Sequence changes in a minibinder against a luciferase-like domain-containing protein

The target was a luciferase-like domain-containing protein, possibly a single domain of it. Its site consisted of a beta strand with neighbouring helices and loops. All structures and binding outcomes here were computed, and none came from an assay.

Target sequence: MDSPGLPKPAQSKVPVLIGGQGATRTPRLAARYADEFNMPFASPEDSERQFGRVREAAEAIGRKGDDLVYSNALVVCVGKDDAEVARRAAAIGREVAELKENGLAGSPAEVVEKIGRYAEAGASRLYLQMLDLNDLDHLELISSQVQAQLG

Starting binder, 70 residues: MEKYTVEYVNGELVVKDKDGNEMMAAAQLVSDDTVRVVVLTKKGVDIYDIPKKYAPYADRGYLTFRLKLN

In the starting model, binder L63, F65, L67 and L69 made backbone hydrogen bonds with target M130, L128, L126 and S124, respectively. A script chose the mutations and applied each set to the running best, initially this design. Residues below are the binder's unless marked as the target's.

1. In the V38Y mutant, the binder's predicted hold on the target was stronger. Valine on strand 4 had only grazed target L139, whereas tyrosine rested against it, and I47 gained contact with target L136. The larger side chain probably filled space beside this hydrophobic helix surface. V38Y was carried forward.

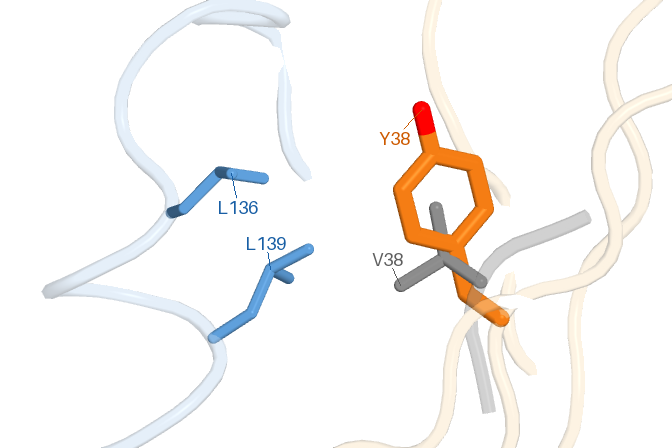
V38Y beside target L136 and L139, with the old side chain gray, the new one orange and target residues blue. These views use one predicted model apiece and draw its polar contacts as dashes; the text follows the consensus of the predictions, so the two can differ.

2. For this binder, M24L with T64I was predicted to help binding. Loop residue 24 kept its contact with target Q147 but left target L128, while residue 64 on strand 6 stayed against target Y127. These contacts did not explain the gain. Both mutations joined the running best.

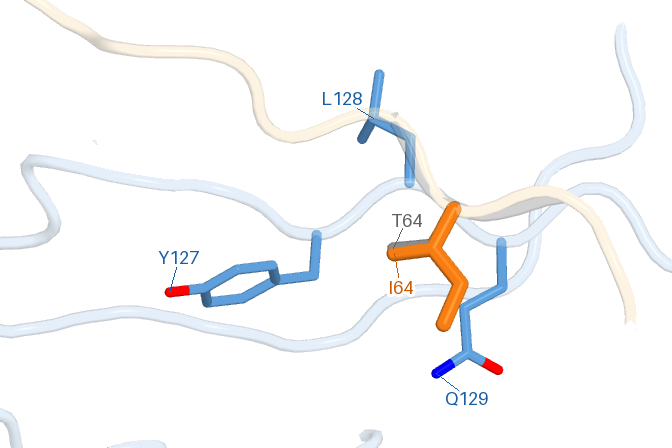
T64I with target Y127, L128 and Q129.

3. With E12R and L24I in place, predicted binding fell. E12 on strand 2 had formed a salt bridge with target R125, while arginine found no steady partner. I24 still met target Q147, but L67 lost target I115 and L128. Charge reversal was a plausible cause, though it was not tested alone.

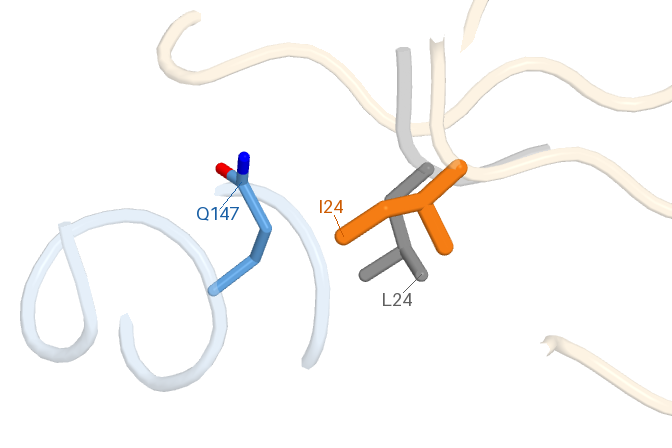
L24I beside target Q147.

4. After G61Q, Y62F, R66K and L67M, the complex was expected to form less readily. Loop residues 61 and 62 kept their contacts, and K66 lay against the similarly charged target R125. M67 retained its backbone bond to target L126 but stopped packing against that residue, suggesting that flexible methionine fitted less well than leucine.

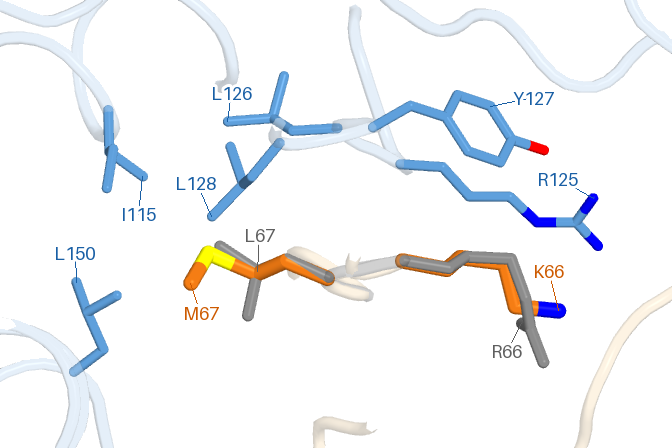
L67M and R66K with target I115, R125 to L128, and L150.

5. Bearing E12Y, K42S, Y62S and L69V, the binder was predicted to bind far less strongly. Y12 traded the salt bridge for contact with target Y127, S42 lost target A148, and S62 only brushed target Q129. Near the C-terminus, V69 lost target A119, A123 and L126, plus the backbone bond to target S124. Any of these losses could have contributed.

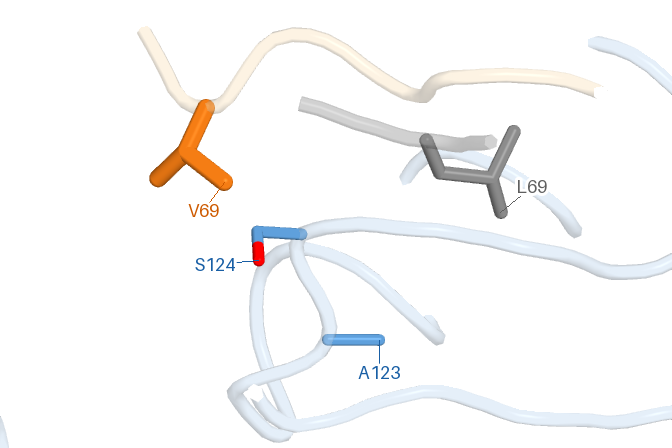
L69V near target A123 and S124, with the old binder laid onto the new pose.

6. Y62M with L69Q made the binder much worse in modelled binding. M62 kept target Q129 but lost target L131, and Q69 made no lasting contact. The pose shifted, with the backbone of L63 pairing to target L128 instead of target M130. Replacing leucine with a polar amide may have released an anchor that kept the strands in register.

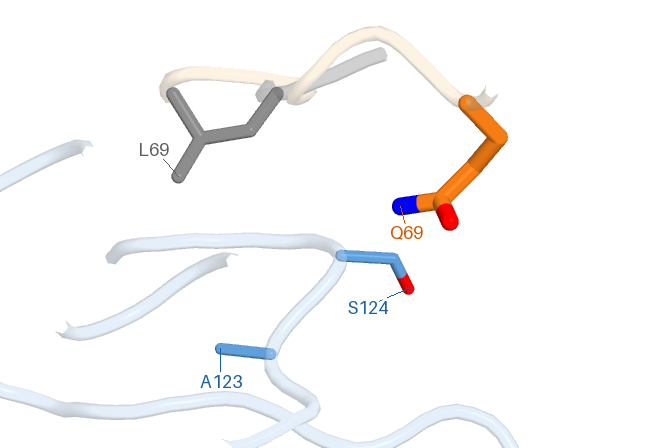
L69Q near target A123 and S124, with the old binder overlaid on the new pose.

7. In the mutant carrying L24F, F65W, R66L and L67N, the predicted hold was far weaker. The binder could not be placed reliably, so no new contacts could be read. F65 had rested on target M130 and L139, and L67 among target I115, L126, L128 and L150. A bulkier ring and a polar amide may have suited that hydrophobic surface poorly.

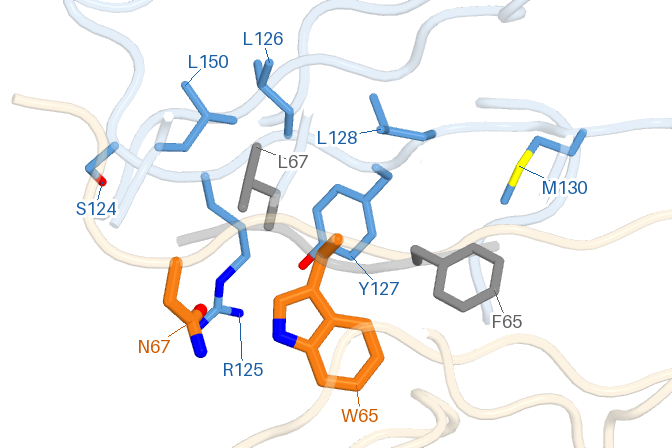
F65W and L67N with target S124 to L128, M130 and L150.

8. Together, Q28T, Y38F, L40A and L67I were predicted to hinder binding greatly. F38 added contact with target L136, but the shorter T28 and A40 scarcely reached target L133 and S143, respectively. I67 kept its backbone bond while losing packing with target I115, L126 and L150. Backbone bonds from G44 and V45 to the target helix also disappeared, suggesting a widely loosened interface.

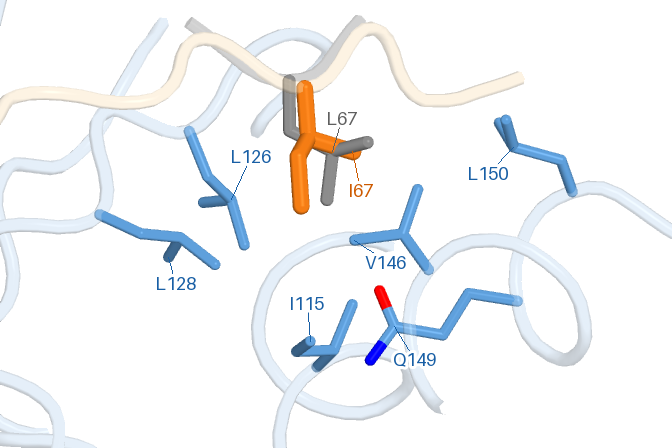
L67I among target I115, L126, L128 and L150.

9. With V14I in place, predicted binding stayed about level. Neither side chain at this strand 2 position made steady contact with the target, which probably explained the indifference. The mutation was not kept.

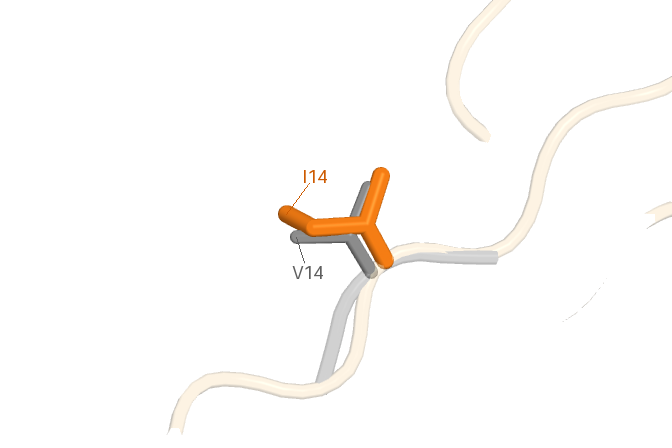
V14I, with no target residue close enough to draw.

10. After the reversion I64T, the complex was expected to form about as readily. Both beta-branched side chains lay against target Y127. This suggested that M24L had supplied most of the gain in mutant 2. The running best retained I64.

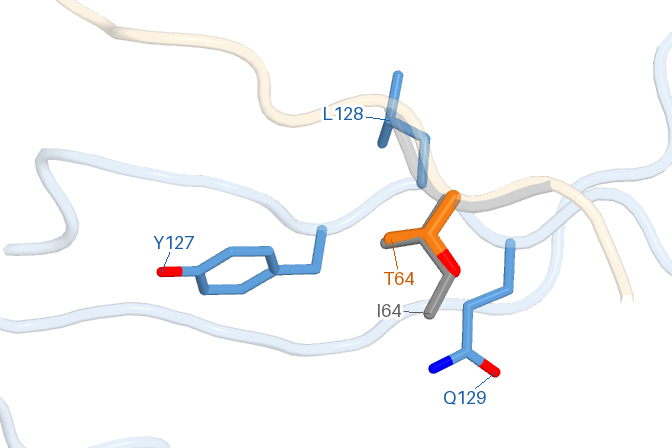
I64T with target Y127, L128 and Q129.

11. Bearing L40T, the binder was predicted to bind much less strongly. Threonine on strand 4 still touched target S143 and hydrogen-bonded to target Q147, as leucine had through a backbone bond. However, V45 lost its backbone bond to target E140, and L67 lost target I115. Leucine's hydrophobic bulk may have helped seat the binder against the helix.

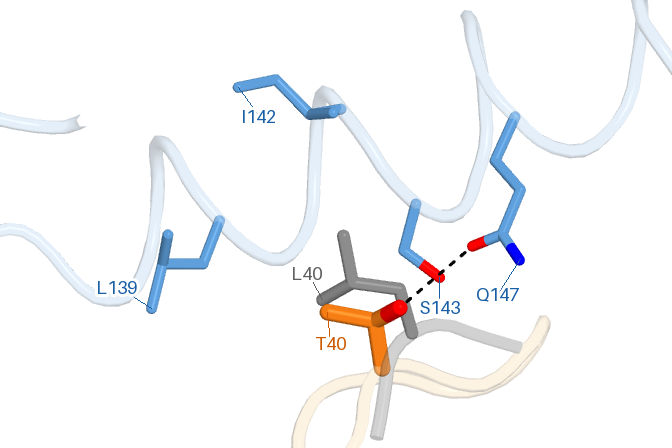
L40T beside target L139, I142, S143 and Q147.

12. K42R, I47F, Y62R and L63M made the binder worse in computed binding. F47 on strand 5 kept target L136, and M63 added packing with target M130, L133 and L139. Both loop arginines merely skimmed the surface, where K42 had rested on target A148 and Y62 on target Q129 and L131. Those losses may have outweighed the added packing.

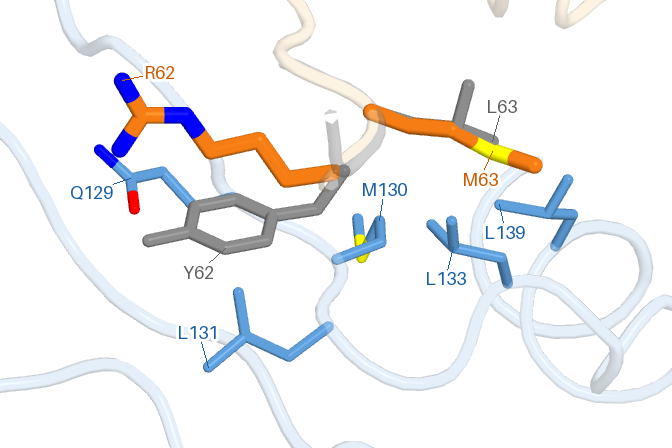
L63M and Y62R with target Q129 to L131, L133 and L139.

13. In the L24Y and R66Y mutant, the predicted hold was far weaker. Y24 added contact with target L150, and Y66 replaced a like-charge approach to target R125 with a hydrogen bond. Although Q28 lost target L133, the contacts did not account for so large a drop.

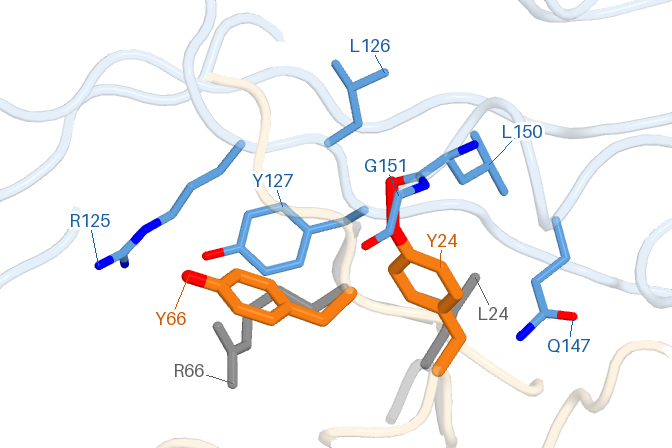
R66Y and L24Y with target R125, Y127, Q147 and L150.

14. The combination of E12A, L24P, I64F and R66M was predicted to hinder binding severely. F64 reached beyond target Y127 to target F41, A73 and Q129, and M66 lay on target R125 and Y127. But A12 lost the salt bridge, P24 hardly met target Q147, and L63 lost its backbone bond to target M130. Broader aromatic contact apparently could not compensate.

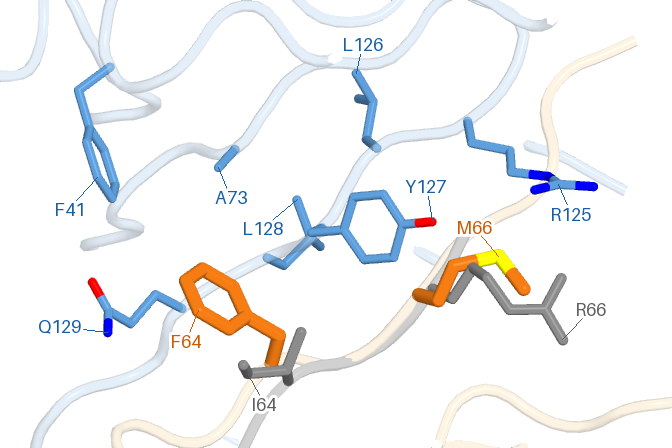
I64F and R66M with target F41, A73 and R125 to Q129.

15. With L29N, L40I, R66Y and L67I in place, predicted binding fell sharply. No dependable pose emerged. L29 on strand 3 had made no steady target contact, so asparagine might have disturbed the binder's own fold. Beta-branching at interface positions 40 and 67 was also suspect, as was Y66, but their effects could not be separated.

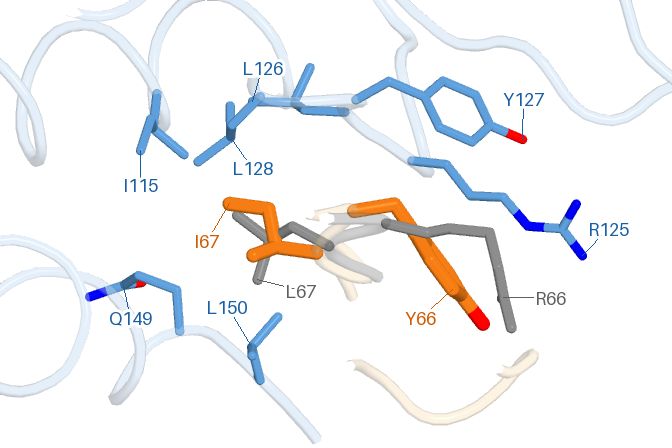
L67I and R66Y with target I115, R125 to L128, and L150.

16. After V14I, D19E, D59P and Y62M, the complex was expected to form more readily. Residues 14, 19 and 59 had no steady target contact before or after. M62 kept tyrosine's contacts with target Q129 and L131, while L63 gained target L133 and L139. Proline may have stiffened the loop, or methionine let its neighbour settle, but neither was isolated. All four entered the running best.

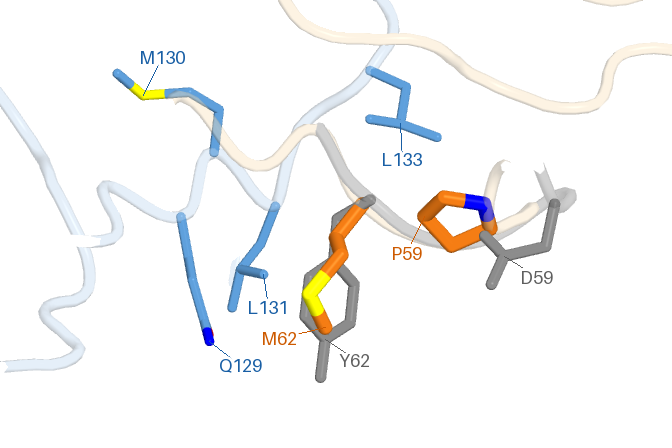
Y62M and D59P with target Q129, M130, L131 and L133.

17. Bearing I64T and K68D, the binder was predicted to bind less strongly. T64 stayed on target Y127. K68 on strand 6 had only brushed target S124, whereas D68 formed a salt bridge with target R125. Meanwhile, E12 lost its own bridge and L63 its packing with target M130. Since I64T had been neutral earlier, K68D was the likelier cause, perhaps by competing for the arginine.

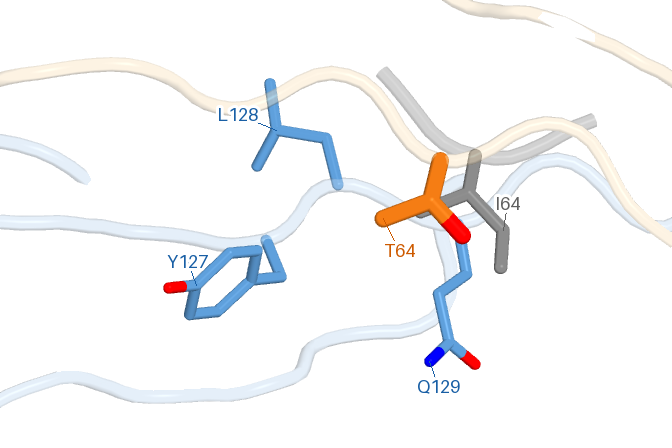
I64T beside target Y127, L128 and Q129.

The best design overall was mutant 16, carrying V14I, D19E, M24L, V38Y, D59P, Y62M and T64I. Its interface was confidently modelled, and its predicted binding was far better than the starting design's.

Final binder: MEKYTVEYVNGELIVKDKEGNEMLAAAQLVSDDTVRVYVLTKKGVDIYDIPKKYAPYAPRGMLIFRLKLN

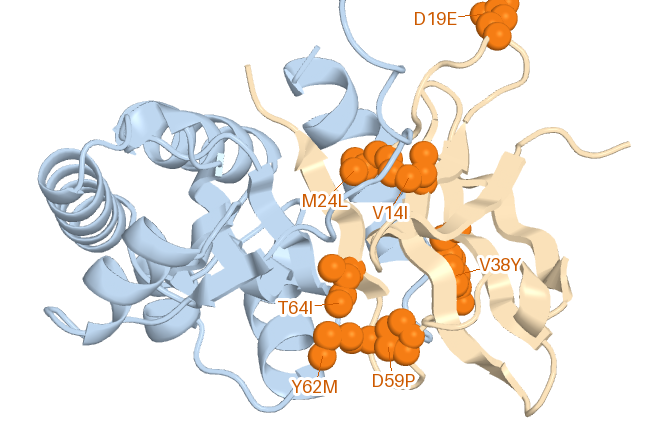
The final complex, with the target pale blue, the binder pale orange and side chains changed from the start as orange spheres.

The predictions favored a binder strand paired along target S124 to M130, with hydrophobic L63, F65, L67 and L69 covering the adjoining nonpolar surface. Against the helix bearing target L139 and S143, they favored tyrosine over valine at 38 and leucine over threonine at 40, both shown by single mutations. With less direct support, they also favored leucine at 24, a glutamate at 12 facing target R125, and methionine at 62 alongside proline at 59. Position 64 accepted isoleucine or threonine against target Y127.

Predicted binding suffered in every mutant that replaced L40, L67 or L69, even with similar side chains, and in every one that replaced E12 or R66, though most of these carried several mutations. The models also argued against a second acid near target R125, and against adding contacts at the expense of the backbone pairing.